# A nanobody against an SgcJ/EcaC family oxidoreductase

The target is an SgcJ/EcaC family oxidoreductase from an Actinomycetes bacterium.

Target sequence: MTVAEVDAVAQAFHDGVANRDAAGLASLYAENGRFLPAGMEPCEGRTEIQSAMQQLLDMGARSLDVEPLDVREAGDMTIEYGRYTLGIEPEGGEAMTEIGKYVVVHEAQQDGSTKIVLDIFNSNTPAG

Starting nanobody, numbered sequentially along the chain: EVQLVESGGGLVQAGGSLRLSCVASGITFGLILMAWYRQPPGNERDWVATIFNNVTKYADSVKGRFTVSRDNAKNTLYLQMNSLEPEDTATYYCWDGLHKIWGQGTLVTVSS

Co-folded model of the target and the binder:
């Protein structure tokens, strides 16, 4: 993937959260993609990923800034390391910010598109 | 069915300490987004503290005196309350932000 293509996916994550579009967020993943949030079981496939995205939005996720920091190509795959900043507006409480890091693997699809096949991320905030 | 049960309330003198517990049952995920609220007698329910993953936030009135924590192995959320003041008198409620449910509350009375 080019830098512009990686940046377009980062923008799609930003827009998907800002617009509360769980289906749009899930569409960034391959049909057999895996979403691996800390503290949760892996989500396998778009249906489970869309449900997880909807849960995050329902908890109050309102902004997501994705900053790619390193991008490496390996055949039909692109390995991306980066930083995220997640804004949460919980019901009744103060707004909160979670900063973390991710590794995402993009894979070229047979139709010429590129989709996320693996997405693992976790918070930089220490437990306890 | 997800349920929250608060406990640990009671009568305490000003300057004292109390630890509240909120035990969650029927949870299929960890305690990802949890909060404490309180309702003083005759008043609206006020936000006290929130925990999202490991990030915490506190109302200004309780900062430095109250600490929220959790034990995911026991599905339990805690509120440690130190340097209690008469103005802290309220029914304290646990809230689960993922399932959008409230506990039934536990009464804390702080006497002068």
């Amino acid at each position: 993937m080019t830098v512009a293509e990686v940046d377009a996916v980062a923008q799609a994550f930003h827009d998907g959260v800002a617009n509360r579009d769980a289906a749009g967020l899930a569409s960034l993943y391959a049909e057999n993609g895996r979403f691996l949030p800390a503290g949760m079981e892996p989500c396998e496939g778009r249906t489970e990923i869309q449900s997880a995205m909807q849960q995050l939005l329902d908890m109050g996720a309102r902004s997501l800034d994705v900053e790619p920091l390193d991008v490496r190509e390996a055949g039909d795959m692109t390995i991306e390391y980066g930083r995220y900043t997640l804004g949460i507006e919980p019901e009744g409480g103060e707004a909160m910010t979670e900063i973390g890091k991710y590794v995402v693997v993009h894979e070229a699809q047979q139709d010429g598109s590129t989709k996320i096949v693996l997405d693992i991320f976790n918070s930089n905030t220490p437990a306890g | 069915e997800v349920q929250l049960v608060e406990s640990g309330g009671g009568l305490v003198q000003a300057g004292g300490s109390l630890r509240l517990s909120c035990v969650a049952s029927g949870i299929t995920f960890g305690l990802i987004l949890m909060a404490w609220y309180r309702q003083p007698p005759g008043n609206e329910r006020d936000w006290v503290a929130t925990i999202f993953n490991n990030v915490t936030k506190y109302a200004d009135s309780v900062k430095g005196r109250f600490t929220v924590s959790r034990d995911n192995a026991k599905n339990t959320l805690y509120l440690q309350m130190n340097s209690l003041e008469p103005e802290d008198t309220a029914t304290y409620y646990c809230w689960d932000g993922l399932h959008k449910i409230w506990g039934q509350g536990t009464l804390v009375t702080v006497s002068s």

All structures and binding changes here are computed predictions, not measurements.

## The three loops around the target's Met59

Step 1 puts leucine in place of both Ile32, which touches the target's Met40 and Met59, and Phe52, which lies against its Leu86, Ile88, Met96 and Glu98. Predicted binding is greatly reduced. No reliable complex emerges, so neither change can be blamed alone.

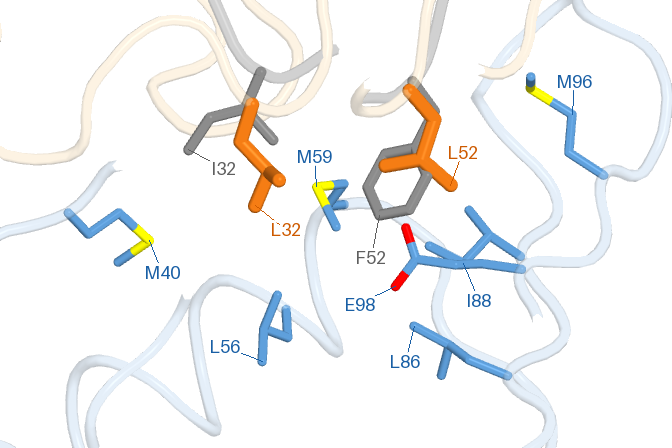
Leucines replace Ile32 and Phe52 near the target's Met40, Met59 and Ile88, with old side chains gray, new ones orange and target residues blue. Throughout, dashed lines are the polar contacts of just the one model drawn; the text goes by what most predictions agree on, which may be fewer bonds.

Step 2 tries lysine in place of Gly97, which grazes the target's Met59, and asparagine in place of Leu98, which touches its Gln55 and Met59. The pair is computed to be highly unfavorable. The binder's placement becomes uncertain, perhaps partly because a nonpolar contact is weakened.

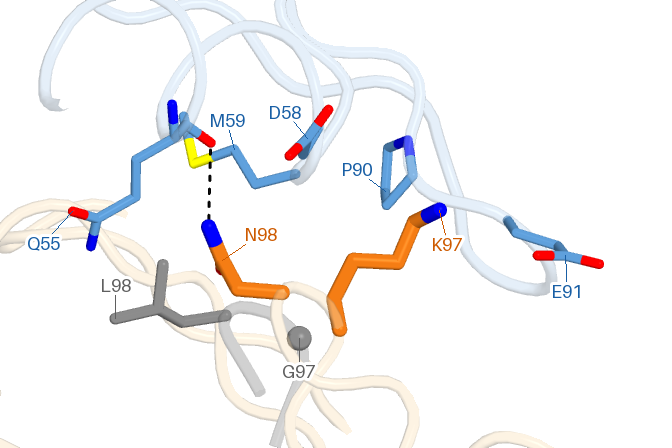
Lys97 and Asn98 near the target's Gln55, Met59 and Glu91.

Step 3 has glutamine in place of Leu33, which rests on the target's Met59 and Pro90, and phenylalanine in place of Asn53, which hydrogen-bonds to its Glu98. A large predicted loss follows. There is no trustworthy structure to explain it.

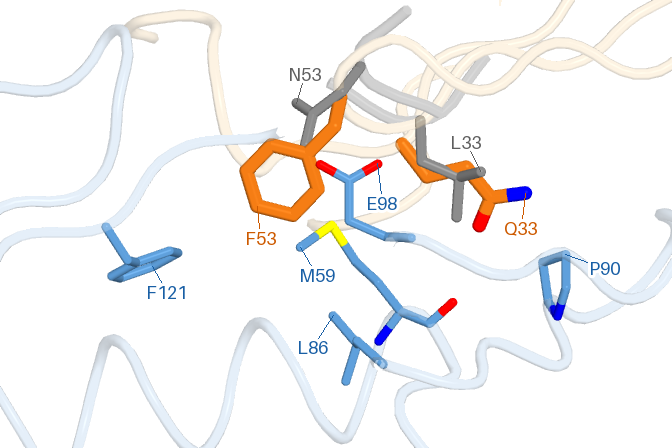
Gln33 and Phe53 near the target's Met59, Pro90 and Glu98.

Step 4 introduces tryptophan in place of Gly30 and methionine in place of Leu31, both CDR1 positions without steady target contact. Predicted affinity is higher, and this becomes the parent sequence, on which later changes are made. Trp30 covers the target's Gly39 and Met40 and hydrogen-bonds to the Gly39 backbone, while the binder's Tyr37 loses a hydrogen bond. Met31 makes no steady contact, so the added ring is the likelier contributor.

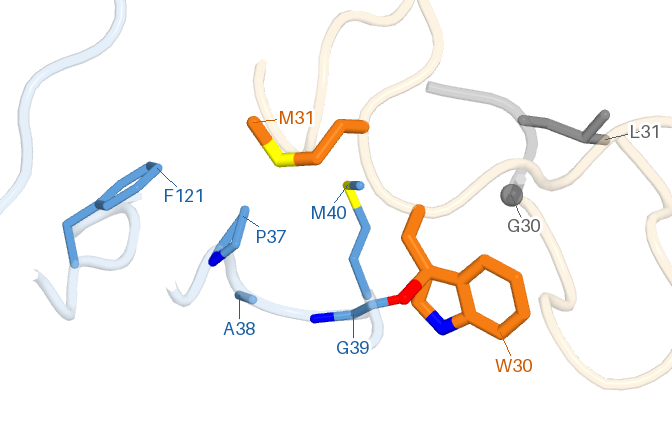
Trp30 and Met31 near the target's Gly39 and Met40.

## CDR2, the target's strands and the neighboring loops

Step 5 places leucine at Phe52, whose ring touches the target's Leu56, Leu86, Ile88, Met96 and Glu98, and aspartate at Asn54, which lies along target residues Thr125 to Ala127 and hydrogen-bonds to the Thr125 backbone. The variant is predicted to bind much more weakly. Leu52 keeps only Ile88 and Met96, and Asp54 shifts its hydrogen bond to the target's Gly128. Leucine probably underfills this largely hydrophobic patch, though aspartate may contribute.

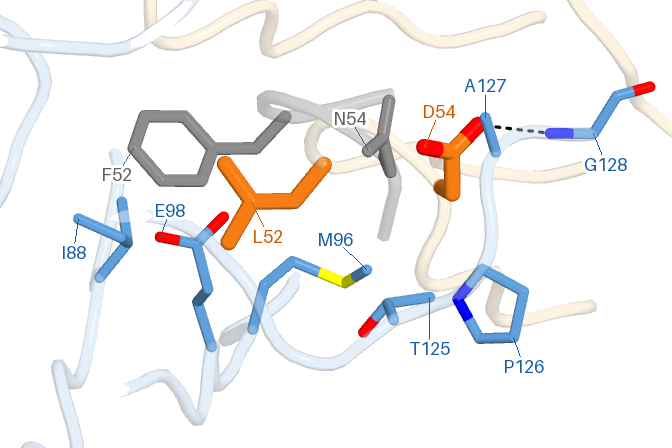
Leu52 and Asp54 near the target's Ile88, Met96 and Gly128.

Step 6 tests asparagine alone in place of Leu98, the neighbor of the target's Gln55 and Met59. Predicted binding is sharply reduced. Asn98 retains Met59 but loses Gln55, and the binder's Trp30 shifts away from the target's Gly39. In this parent sequence, a polar amide seems a poor substitute for leucine's nonpolar surface.

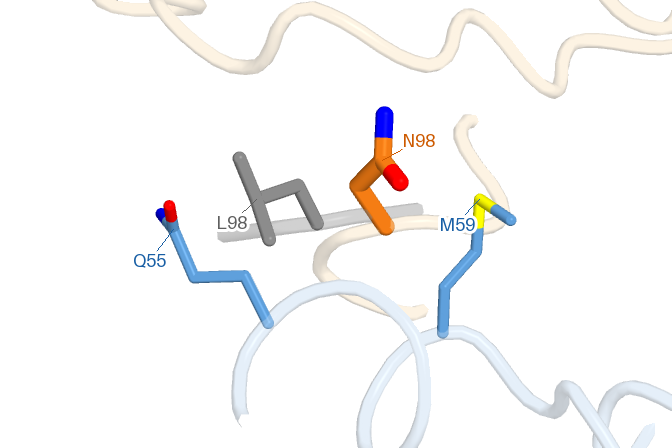
Asn98 beside the target's Gln55 and Met59.

Step 7 combines aspartate in place of Asn54, hydrogen-bonded to the target's Thr125, with proline in place of Val55, which touches its Met96, Glu98 and Thr125. The predicted loss is large. No dependable binding mode is found; proline may distort the turn, or the new charge may sit badly near Glu98.

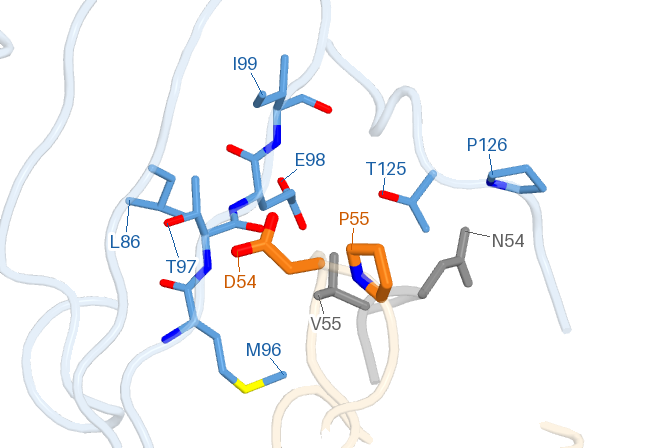
Asp54 and Pro55, laid onto the earlier design's pose, near the target's Met96, Glu98 and Thr125.

Step 8 brings phenylalanine in place of Leu33, against the target's Met59 and Pro90, and isoleucine in place of Val55, against its Met96, Glu98 and Thr125. Predicted affinity is far lower. Both changes add bulk, but the modelled complex is too uncertain to confirm crowding.

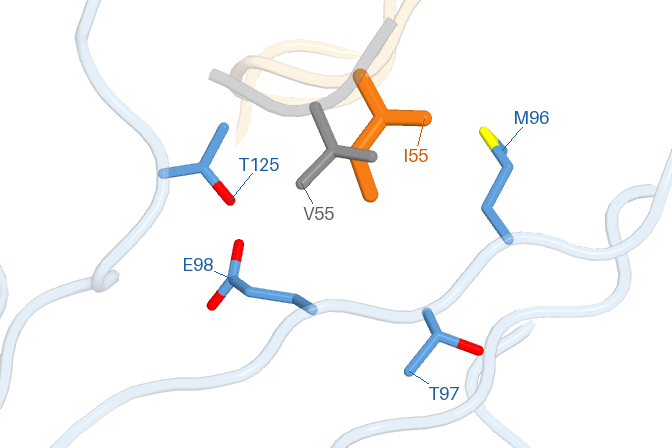
Ile55 near the target's Met96, Glu98 and Thr125.

Step 9 restores leucine in place of Met31, which lacks steady contact, and puts glycine in place of Asn54, the partner of target residues Thr125 to Ala127. This is computed to be unfavorable. Gly54 only skims that stretch, without the hydrogen bond, and Trp30 loses the target's Gly39. Leu31 still makes no steady contact, so the missing asparagine side chain is the likelier cause.

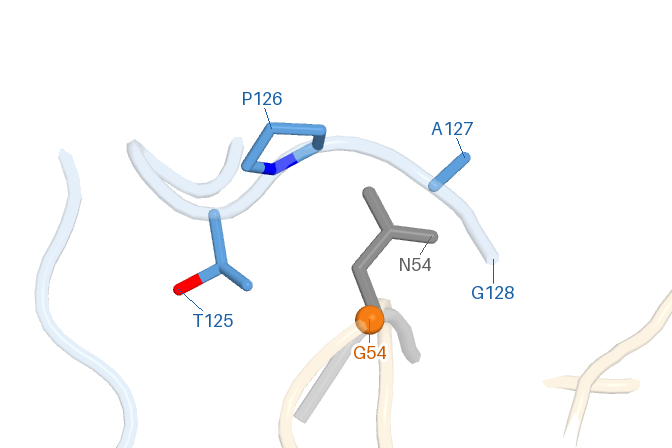
Gly54 alongside the target's Thr125, Pro126 and Ala127.

## The target's Met59, Pro90 and Met96

Step 10 sets tryptophan in place of Leu33, on the target's Met59 and Pro90, and histidine in place of Asn53, hydrogen-bonded to its Glu98. The design is predicted to bind far more weakly. It has no reliable placement, leaving the cause open.

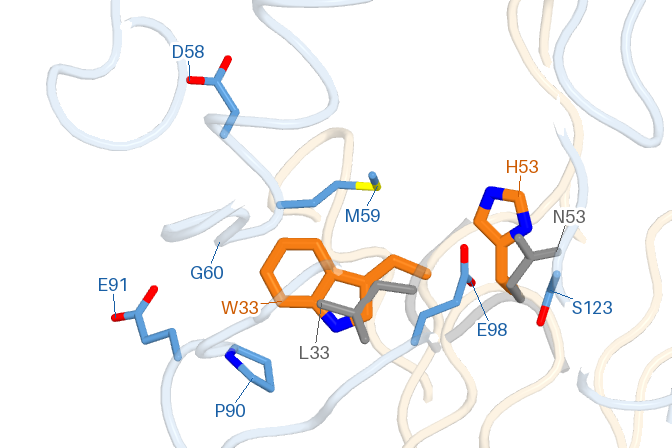
Trp33 and His53 near the target's Met59, Pro90 and Glu98.

Step 11 uses isoleucine in place of Thr50, which touches the target's Met96, and alanine in place of Leu98, which meets its Gln55 and Met59. Predicted binding is much reduced. Ile50 keeps Met96 and reaches the target's Gly93, which the binder's Trp47 loses. Ala98 gives up Gln55, as asparagine did, so shortening this side chain may be part of the cost.

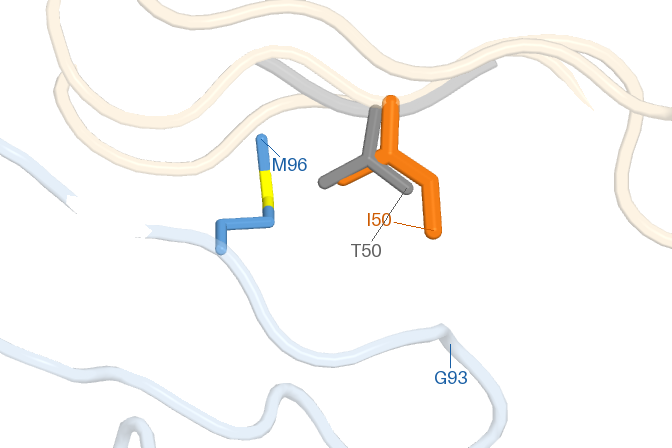
Ile50 beside the target's Gly93 and Met96.

Step 12 has threonine in place of Leu33 and phenylalanine in place of Leu98. Both leucines touch the target's Met59, with Leu33 also on its Pro90 and Leu98 on its Gln55. The result is a large predicted loss. No convincing complex forms, possibly because both sides of the fit around Met59 are altered.

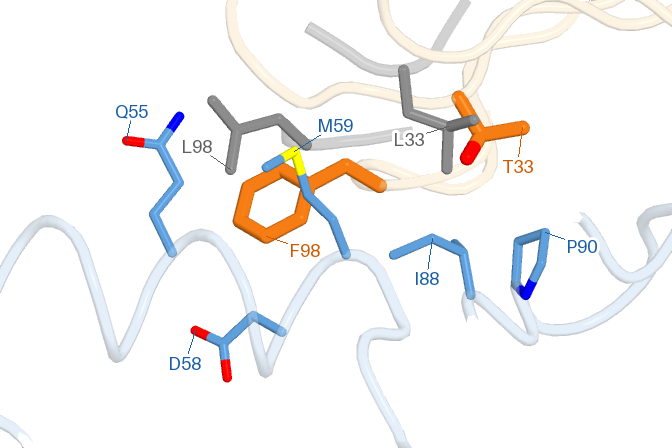
Thr33 and Phe98 near the target's Gln55, Met59 and Pro90.

Step 13 puts phenylalanine in place of Ile32, now just brushing the target's Met59, and leucine in place of Phe52, which spans its Leu56, Leu86, Ile88, Met96 and Glu98. The exchange is computed to be strongly unfavorable. Phe32 finds no steady partner, and Leu52 again keeps only Ile88 and Met96. The ring at 52 appears important, although its removal is never tested alone.

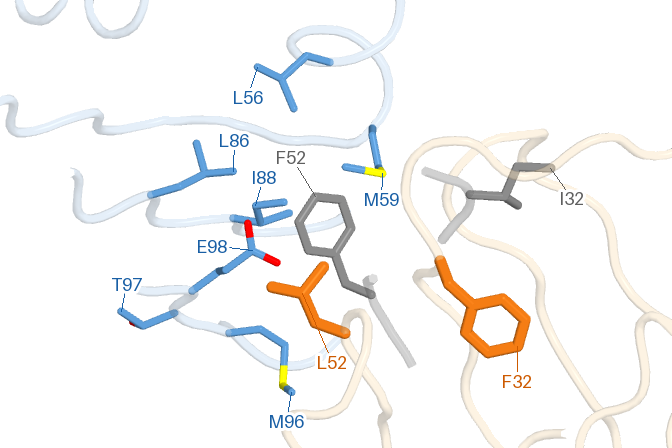
Phe32 and Leu52 near the target's Met59, Ile88 and Met96.

Step 14 tries leucine in place of Trp30, which covers the target's Gly39 and Met40, and tryptophan in place of Thr50, next to its Met96. Predicted affinity drops steeply. The structure is unreliable; lost coverage at 30 and crowding at 50 are both plausible.

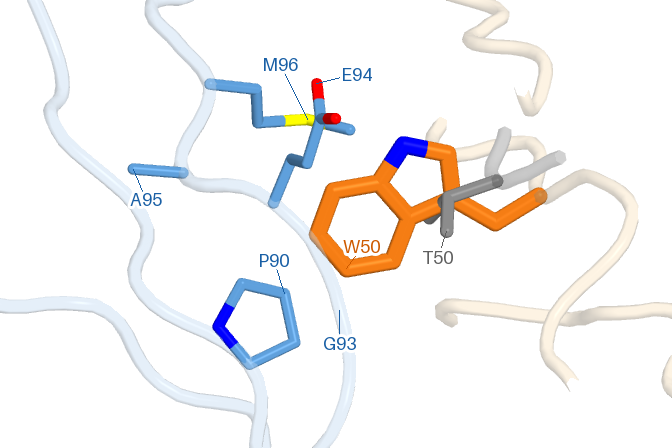
Trp50 near the target's Gly93, Glu94 and Met96.

## CDR3 and the target's Glu91 loop

Step 15 makes a single change, glutamate in place of Gly97, which only grazes the target's Met59. Predicted binding is improved, and Glu97 joins the parent sequence. It lies against the target's Met59, Pro90 and Glu91 and hydrogen-bonds to the Glu91 backbone. These contacts apparently outweigh both the nearby like charge and the loss of hydrogen bonds from the binder's Trp30 and Lys100.

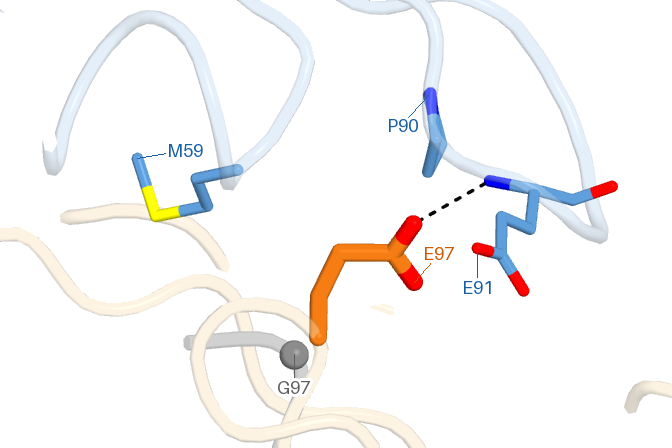
Glu97 against the target's Met59, Pro90 and Glu91.

Step 16 pairs valine in place of Leu33, now touching the target's Met59, Pro90 and Met96, with lysine in place of Glu97, hydrogen-bonded to its Glu91 backbone. The variant is predicted to bind much more weakly. Lys97 forms salt bridges with the target's Glu89 and Glu91 but leaves Met59, and Val33 loses Pro90 and Met96. Exposed salt bridges compete with water and may not repay the lost packing.

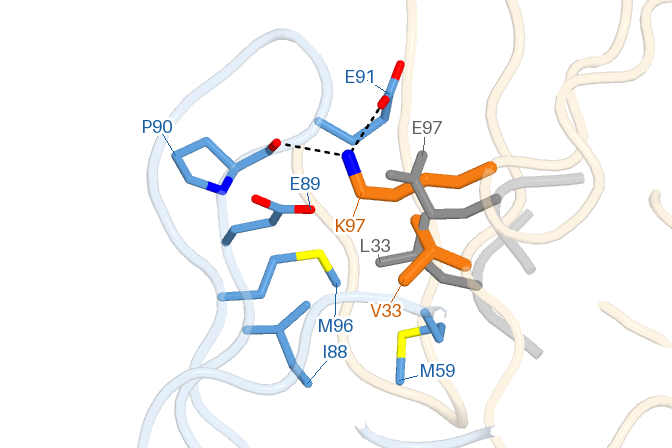
Val33 and Lys97 near the target's Met59, Glu89 and Glu91.

Step 17 introduces phenylalanine in place of Ile51, which scarcely reaches the target's Met96, and arginine in place of Glu97, which contacts its Met59, Pro90 and Glu91. The predicted loss is severe. Without a credible complex, the two changes cannot be separated.

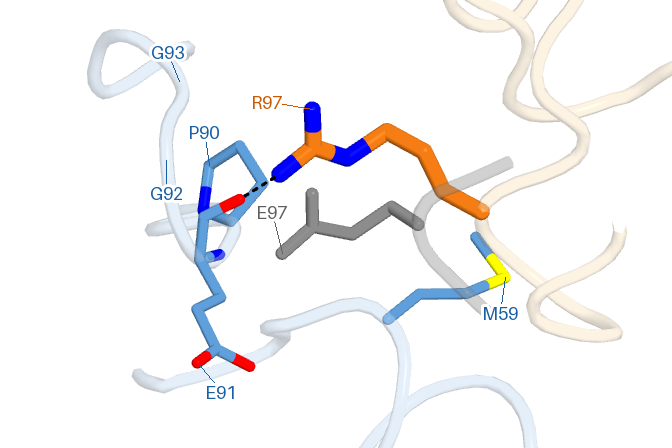
Arg97 near the target's Met59, Pro90 and Glu91.

## The target's Glu98 and Met59 regions

Step 18 has valine in place of Asn53, hydrogen-bonded to the target's Glu98, and asparagine in place of Val55, which touches its Met96, Glu98 and Thr125. The design is predicted to bind more tightly and becomes the parent sequence. Val53 rests against Glu98, while Asn55 hydrogen-bonds to Glu98, Thr125 and the target's Thr97 backbone. The binder's Lys57 also gains a salt bridge to the target's Glu94. The amide seems to find more partners from position 55, though neither change is isolated.

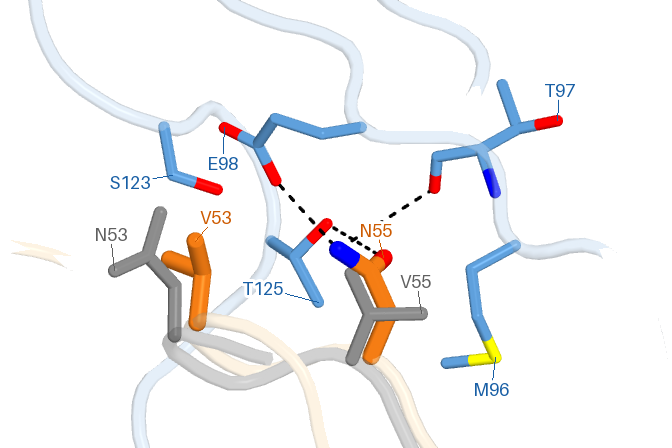
Val53 and Asn55 near the target's Thr97, Glu98 and Thr125.

Step 19 puts tyrosine in place of Leu33, on the target's Met59 and Pro90, and asparagine in place of Leu98, on its Gln55 and Met59. Predicted binding is essentially unchanged, so the parent sequence stays. Tyr33 touches the target's Ile88, Pro90 and Met96 and hydrogen-bonds to its Glu94 backbone, while Asn98 again loses Gln55. Tyrosine may offset the cost seen in step 6, but the parent sequence has also changed since then.

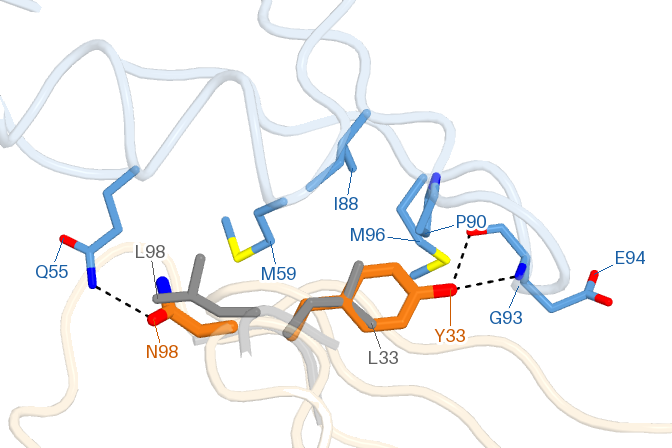
Tyr33 and Asn98 near the target's Met59, Pro90 and Glu94.

## The whole interface

The best design comes from step 18. It carries Trp30, Met31, Val53, Asn55 and Glu97, and is predicted to bind far more tightly than the starting nanobody, with a confidently modelled interface.

Its sequence: EVQLVESGGGLVQAGGSLRLSCVASGITFWMILMAWYRQPPGNERDWVATIFVNNTKYADSVKGRFTVSRDNAKNTLYLQMNSLEPEDTATYYCWDELHKIWGQGTLVTVSS

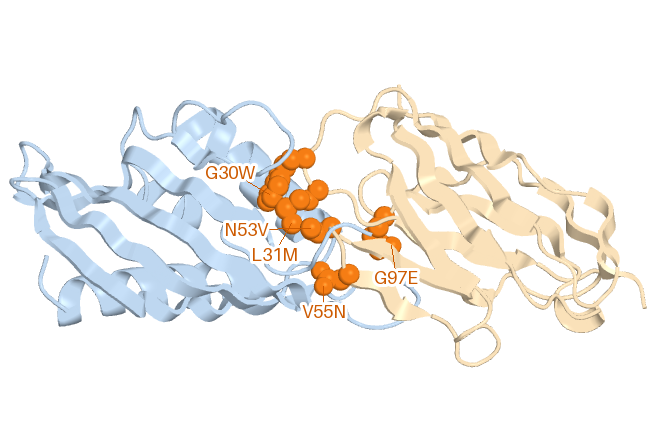
The final complex, with the target pale blue, the binder pale orange and side chains that differ from the start as orange spheres.

The predictions favor a hydrophobic center: Phe52 on the target's Met59, Leu86 and Ile88, with Leu33 and Leu98 flanking Met59. In CDR1 they favor a large ring at 30, which ends up against the target's Pro37, Met40 and Phe121, while Phe29 covers the helix at its Gln55.

At the edges, they favor hydrogen bonds that include the target's backbone: Asn54 to its Thr125, Asn55 (introduced with Val53) to its Thr97 and Glu98, and Glu97 to its Glu91. The binder's Lys57 and Lys100 add salt bridges to the target's Glu94 and Glu91.

The predictions argue against shrinking Phe52, trimming Asn54 or replacing Leu98 on its own. Among replacements for Leu33, only tyrosine appears in a design that holds its ground. They also discourage choosing by charge alone, since every design with a basic residue at 97 fares poorly despite the acidic loop nearby. Most of these warnings rest on paired changes, so they are firmer for the combinations than for any single residue.